Designing a minibinder for peptidoglycan-associated lipoprotein

The target is peptidoglycan-associated lipoprotein from Rhodospirillales.

Target sequence: MTDSRRDFLLRFAATALAAGTAGCQSAPEHSELFGDKITPHVVYGVPPNPLGDFVSSVGDKVYFDTDRSLLRADSKAILDRQAEWARRNPAFTFTVEGHADERGTREYNLALAEKRAQTVKMYLAARGVDHKRITVVSYGKERPAALGSNEAAWAQNRRAVTIPHP

Starting binder: DEELREKIKEIIREHLAELLELLRSNKDSDDPWKIYYIVQYVKSQLIEDLEESLEEYERWRRRGGRRGRR

All structures and changes in binding described here come from computer prediction, not from laboratory measurement.

What does E52I, in the binder's second helix, do to the starting design? Predicted affinity rises. E52 formed a salt bridge with R68 in a target loop. Isoleucine still lies against that arginine and also reaches the target's L70, while the binder's E56 takes over the salt bridge and its E48 loses a hydrogen bond to the target's S69. A nonpolar side chain probably suits the hydrocarbon stem of R68. This variant becomes the template, the best design so far, on which new mutations are made.

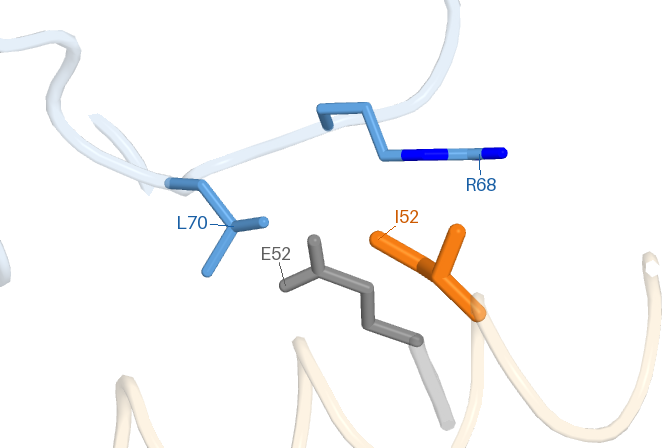
E52I beside the target's R68 and L70, with the old side chain in gray, the new one in orange and target residues in blue. Only one of the repeated predictions is pictured each time, with dashes for its possible hydrogen bonds; some don't hold up in repeat predictions, and the text doesn't count them.

How does the template respond to E18L/S25N/I52A? Predicted binding is weaker. In the first helix, L18 cannot keep the glutamate's salt bridge to the target's K76, and position 25 has no lasting contact either way. Alanine at 52 touches the target's R68 but no longer L70. The binder also shifts, and E56 loses its salt bridge, so no single mutation can be blamed.

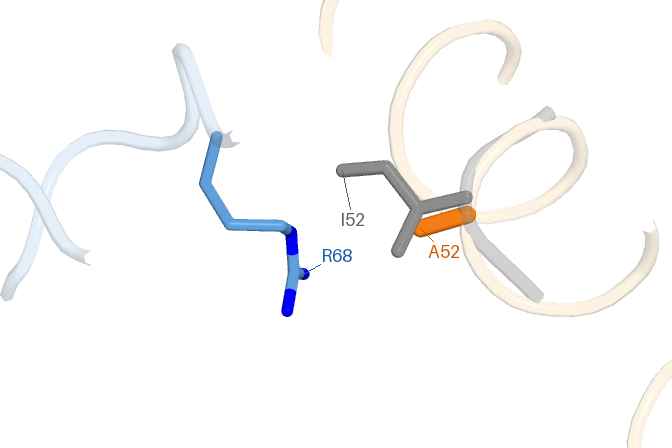
I52A and the target's R68, with the old binder laid onto the new pose.

What about K43L, in the second helix? It is predicted to be neutral. Although the pose moves and E48 regains its hydrogen bond to the target's S69, neither lysine nor leucine engages the target. The template keeps K43.

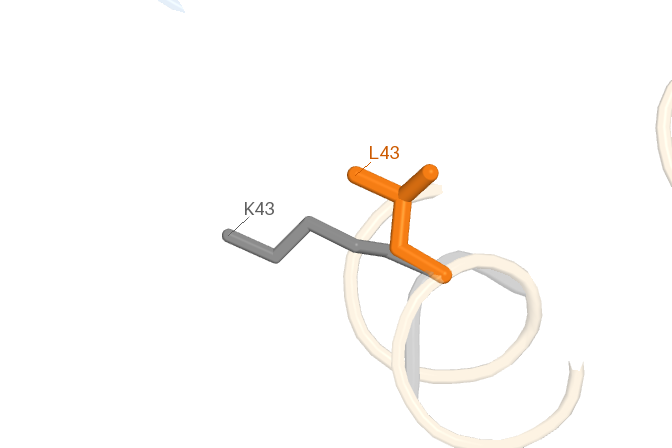
K43L, with the old binder overlaid on the new pose and no target residue near enough to draw.

Does W33F, near the start of that helix, make a difference? Predicted affinity is essentially unchanged. Phenylalanine rests against the target's H131 as tryptophan did, suggesting that the smaller aromatic ring is enough. W33 stays.

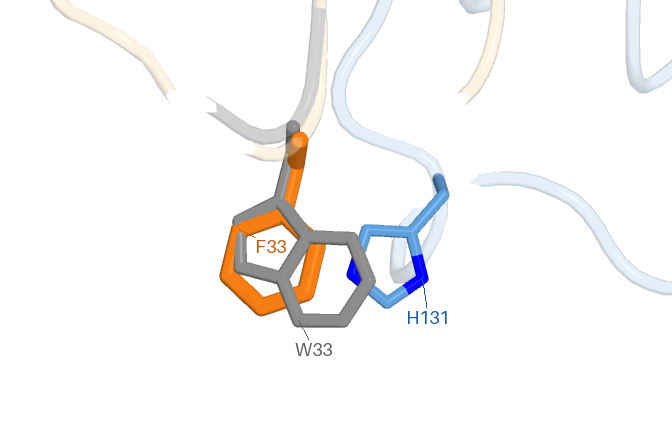
W33F next to the target's H131, with the old binder laid onto the new pose.

What happens with D28V, in the loop between the helices? Predicted binding stays about the same. The pose shifts, but neither the charged nor the nonpolar side chain holds a contact with the target, and the mutation is not kept.

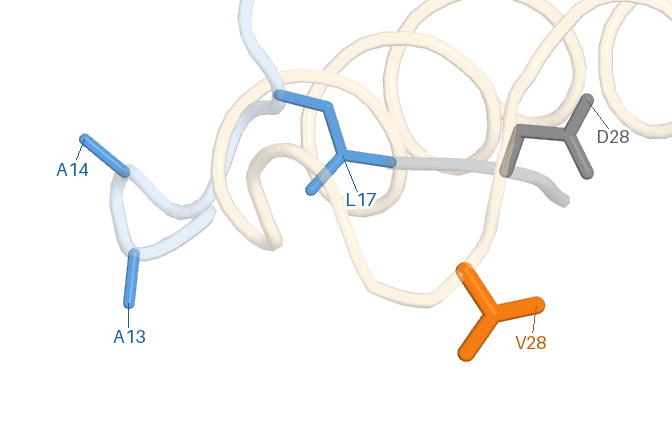
D28V with the target's A13, A14 and L17.

How does I52V compare with the template? It is computed to be neutral. Valine keeps the contact with the target's R68 and gives up L70. Reaching L70 from here therefore seems optional, and a branched nonpolar group against R68 may be what counts. The template retains isoleucine.

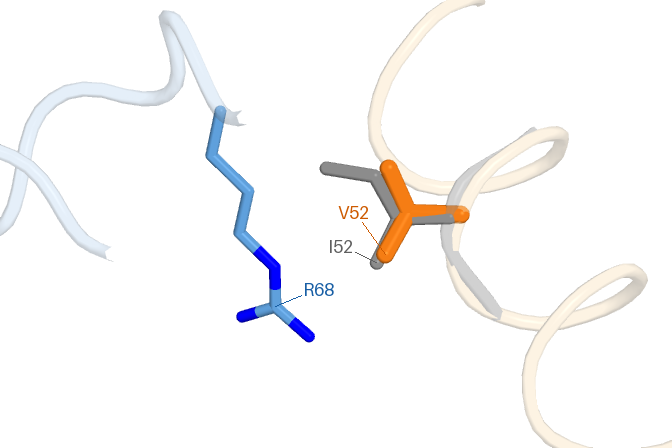
I52V beside the target's R68, with the old binder overlaid on the new pose.

What comes of D28M/Y37N/E48H? Predicted affinity falls sharply. Y37 lay across the target's M122, A125 and H131, whereas asparagine touches only A125, hydrogen-bonding to its backbone. E48 bonded to the backbone of the target's S69 and lay against S69 and L70, but histidine meets the target's K115 instead. Position 28 remains out of contact.

The binder's W33 and K34 also lose the target's H131 and G128, and its Q45 loses a bond to the S69 backbone. Both ends of the second helix seem to loosen, though the mutations' shares cannot be separated.

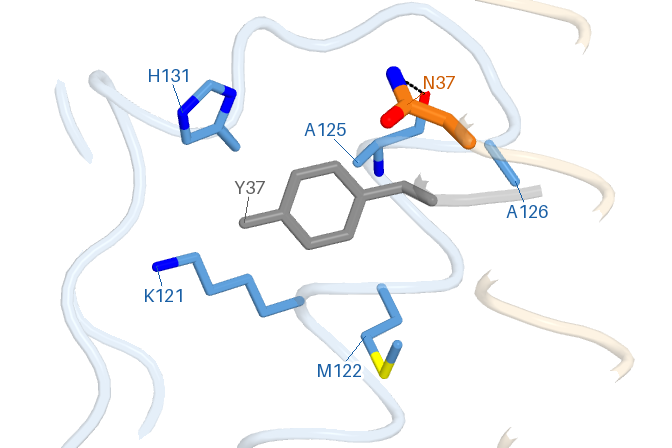
Y37N among the target's K121, M122, A125, A126 and H131.

And D28Y/Y41V/D49F? This combination is computed to be strongly unfavorable. Y41, midway along the second helix, spanned the target's L71, T119, M122 and Y123, and valine reaches only the latter two. F49 merely grazes the target's L70, against which aspartate sat, while Y28 finds no steady partner. Underfilling the largely nonpolar patch around Y41 is a plausible cause, but the pose moves and that mutation is not tested alone.

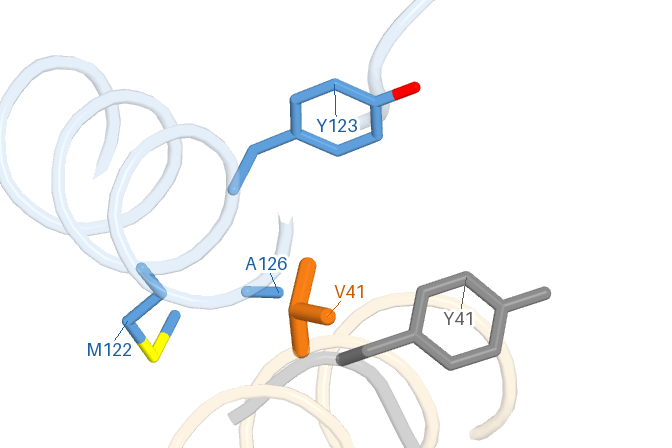
Y41V with the target's M122, Y123 and A126, the old binder laid onto the new pose.

What does E48R do by itself? Predicted binding is much weaker. Arginine loses the hydrogen bond to the backbone of the target's S69 and the close fit against that loop, only brushing L70. A carboxylate can accept a hydrogen bond from a backbone NH, which arginine's side chain cannot, and a positive charge may sit poorly near the target's R68 and K115. Both ideas fit the earlier histidine's departure from this loop, though histidine is a weaker acceptor and only sometimes charged.

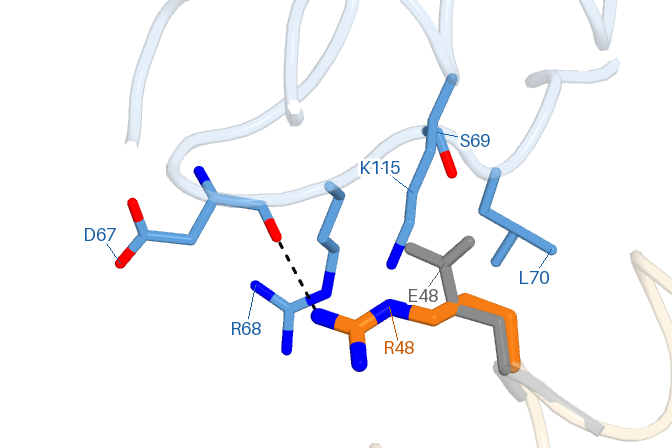
E48R near the target's D67, R68, S69, L70 and K115.

Where does L19F/S29N/K34T lead? Predicted affinity rises. F19, in the first helix, has no stable target contact, like the leucine before it. N29, in the loop, lightly touches the target's G128, where serine had no steady contact. K34 lay against G128, while the shorter threonine skims the target's A125, A126 and G128. Meanwhile the binder's L22 gains a contact with A126.

The binder may settle more snugly against the end of this target helix, but such light contacts explain little and do not single out a mutation. All three are carried into the new template.

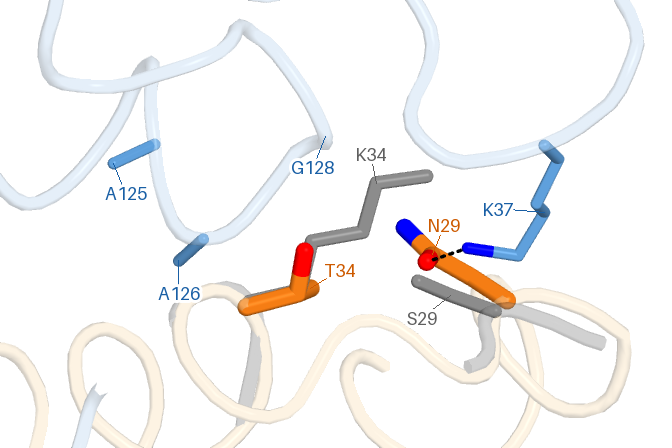
K34T and S29N with the target's K37, A125, A126 and G128, the old binder overlaid on the new pose.

What is the effect of L22V, in the first helix? It is predicted to be strongly deleterious. Leucine nestled against the target's A126 and R127, which the shorter valine hardly reaches, and the binder's E21 loses its salt bridge to R127. Leucine's extra length appears to be needed, and valine's poorer fit in helices may add to the cost. L22 stays.

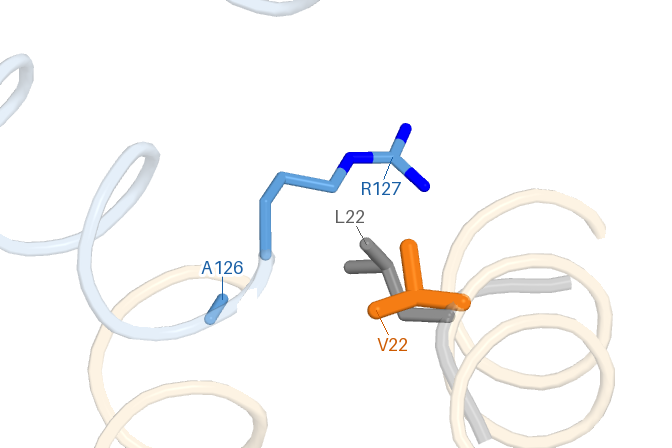
L22V facing the target's A126 and R127.

How does Q45Y fare in the second helix? Predicted affinity drops steeply. Glutamine hydrogen-bonded to the backbone of the target's S69 and L71 while lying against L70. Tyrosine keeps L70 and the L71 bond and adds a contact with the target's K76, but loses the S69 bond. The binder's D49 and E21 also lose the target's L70 and R127, respectively. An amide can both donate and accept hydrogen bonds in a small space, probably matching this loop in a way the bulky ring cannot.

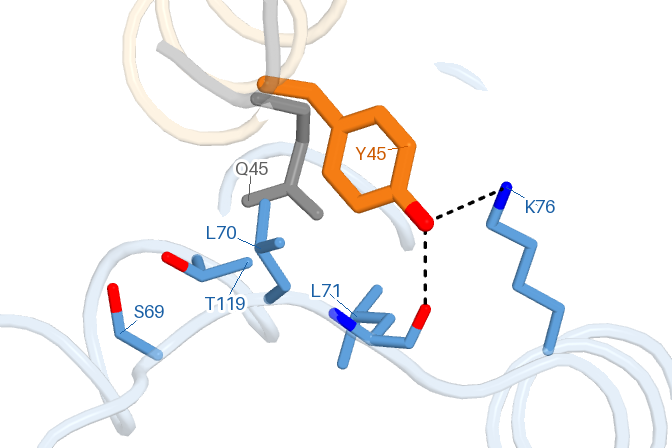
Q45Y with the target's S69, L70, L71, K76 and T119.

Does E21Q, in the first helix, change anything? Predicted binding holds about level, even though the salt bridge to the target's R127 disappears. That pairing seems dispensable, so its loss is unlikely to explain the results for L22V and Q45Y. The template keeps E21.

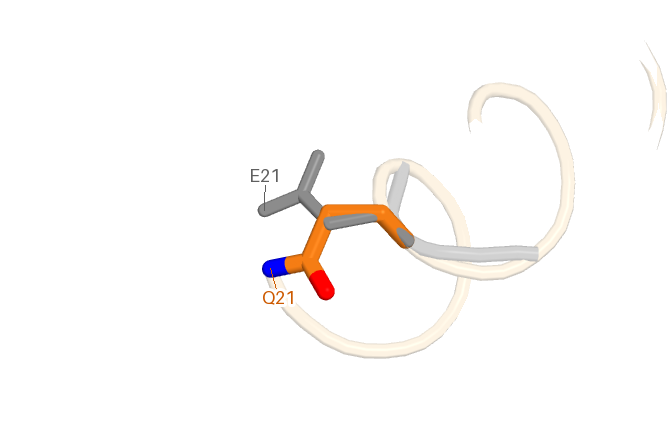
E21Q, with the old binder laid onto the new pose and no target residue within drawing range.

What follows from Q45L? It is expected to reduce affinity greatly. Leucine touches the target's L70 and T119, but its side chain cannot hydrogen-bond to the loop backbone. In the shifted pose, the binder's Y41 and S44 gain the target's T119 and M122, while its L22 and I52 lose the target's R127 and L70. As with tyrosine, new contacts apparently cannot replace the glutamine's hydrogen bonding, so Q45 remains.

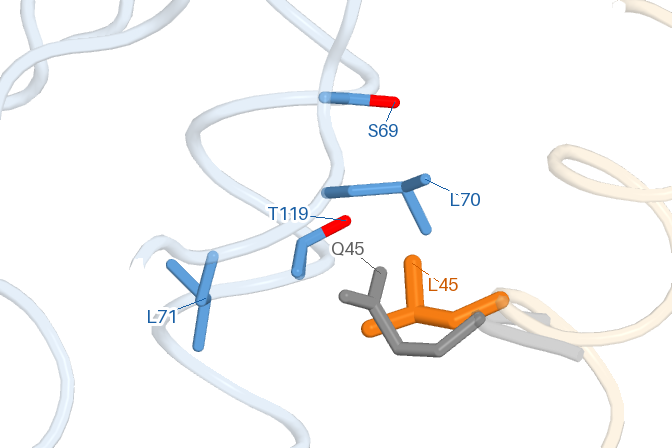
Q45L beside the target's S69, L70, L71 and T119.

What about N26A, at the end of the first helix? It is predicted to be neutral and is not adopted. Alanine gives up a hydrogen bond to the backbone of the target's A126. The binder's L22 also loses A126, while its Y41 picks up the target's T119. Either the lost contacts matter little or the new one offsets them.

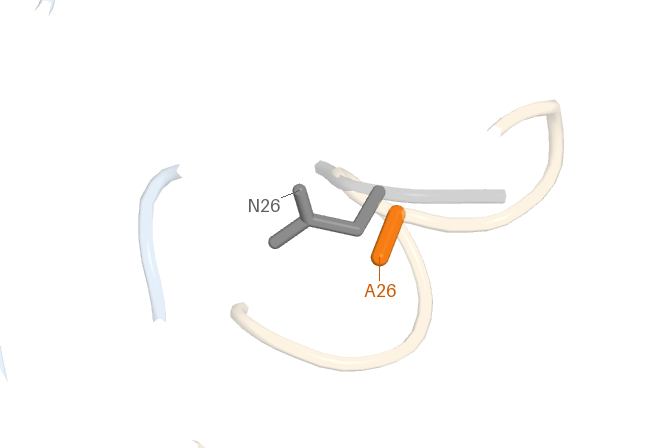
N26A, with the old binder overlaid on the new pose and no target residue close enough to show.

How do E18D/N26L/Q45Y act together? Predicted binding is far weaker. D18 preserves the salt bridge to the target's K76, while L26 loses the bond to the backbone of the target's A126. The pose shifts, and Y45 now touches the target's L70 with neither of glutamine's backbone bonds. Since Q45Y alone is computed to be strongly unfavorable, it could account for the result.

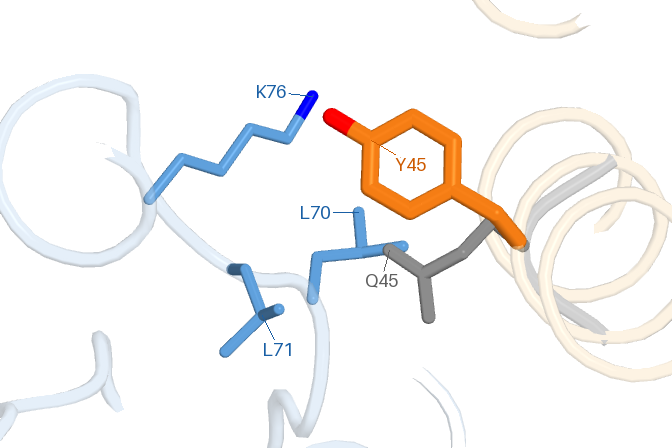
Q45Y with the target's L70, L71 and K76, the old binder laid onto the new pose.

What results from E18P/P32I/E51Q? Predicted affinity falls. Proline removes the salt bridge to the target's K76 and may distort the first helix. Positions 32 and 51, in the second helix, have no regular target contact before or after. The binder moves, bringing Y41 and S44 against the target's T119 and M122. E18P is a reasonable suspect, but it is not isolated.

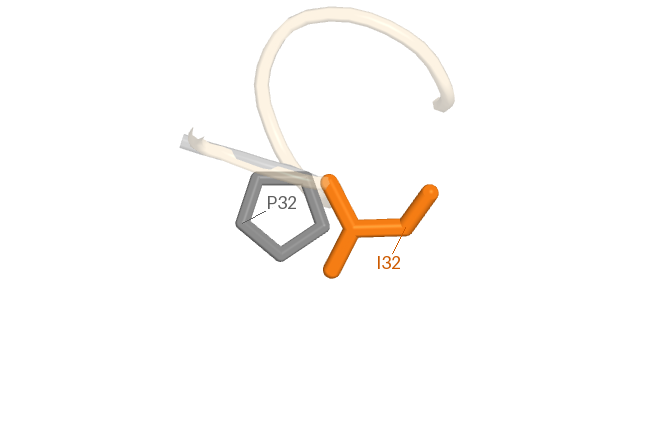
P32I, with the old binder overlaid on the new pose and no target residue near enough to draw.

The best design overall is the template carrying L19F/S29N/K34T/E52I. Its predicted binding is much stronger than the starting design's, and its interface is modelled with confidence.

Final binder: DEELREKIKEIIREHLAEFLELLRSNKDNDDPWTIYYIVQYVKSQLIEDLEISLEEYERWRRRGGRRGRR

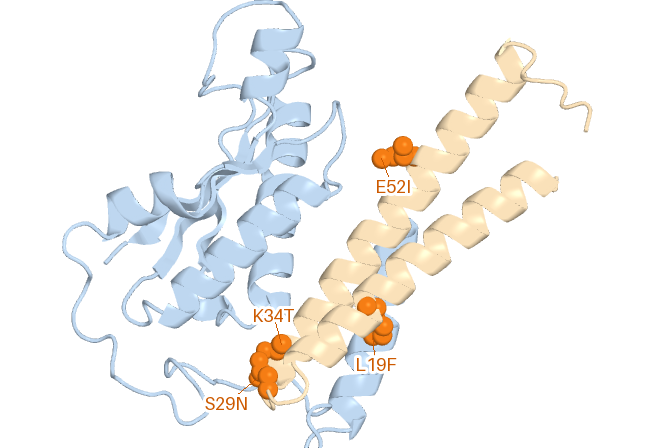
The whole final complex, with the target in pale blue, the binder in pale orange and the side chains that differ from the start as orange spheres.

So what does this target want from a binder? Along the target's loop from R68 to L71, the predictions favor glutamine at binder position 45 and glutamate at 48, both hydrogen-bonding to the backbone. In the best design, E48 also pairs with the target's K115. Position 52 suits a branched nonpolar residue, isoleucine or valine, against the target's R68.

On the target helix bearing M122, A126 and R127, the predictions favor leucine at binder position 22, with F19, N29 and T34 supported as a group. The binder's Y37 and Y41 cover the surface around M122 and seem worth keeping large and aromatic, as does an acid at 18 opposite the target's K76, though that evidence comes only from combined mutations. Either tryptophan or phenylalanine serves at 33, and positions 21, 26, 28 and 43 tolerate the single mutations tried.

The changes the predictions most clearly disfavor are shortening L22 to valine, putting arginine at 48, and trading the amide of Q45 for leucine or tyrosine, even when that brings new contacts.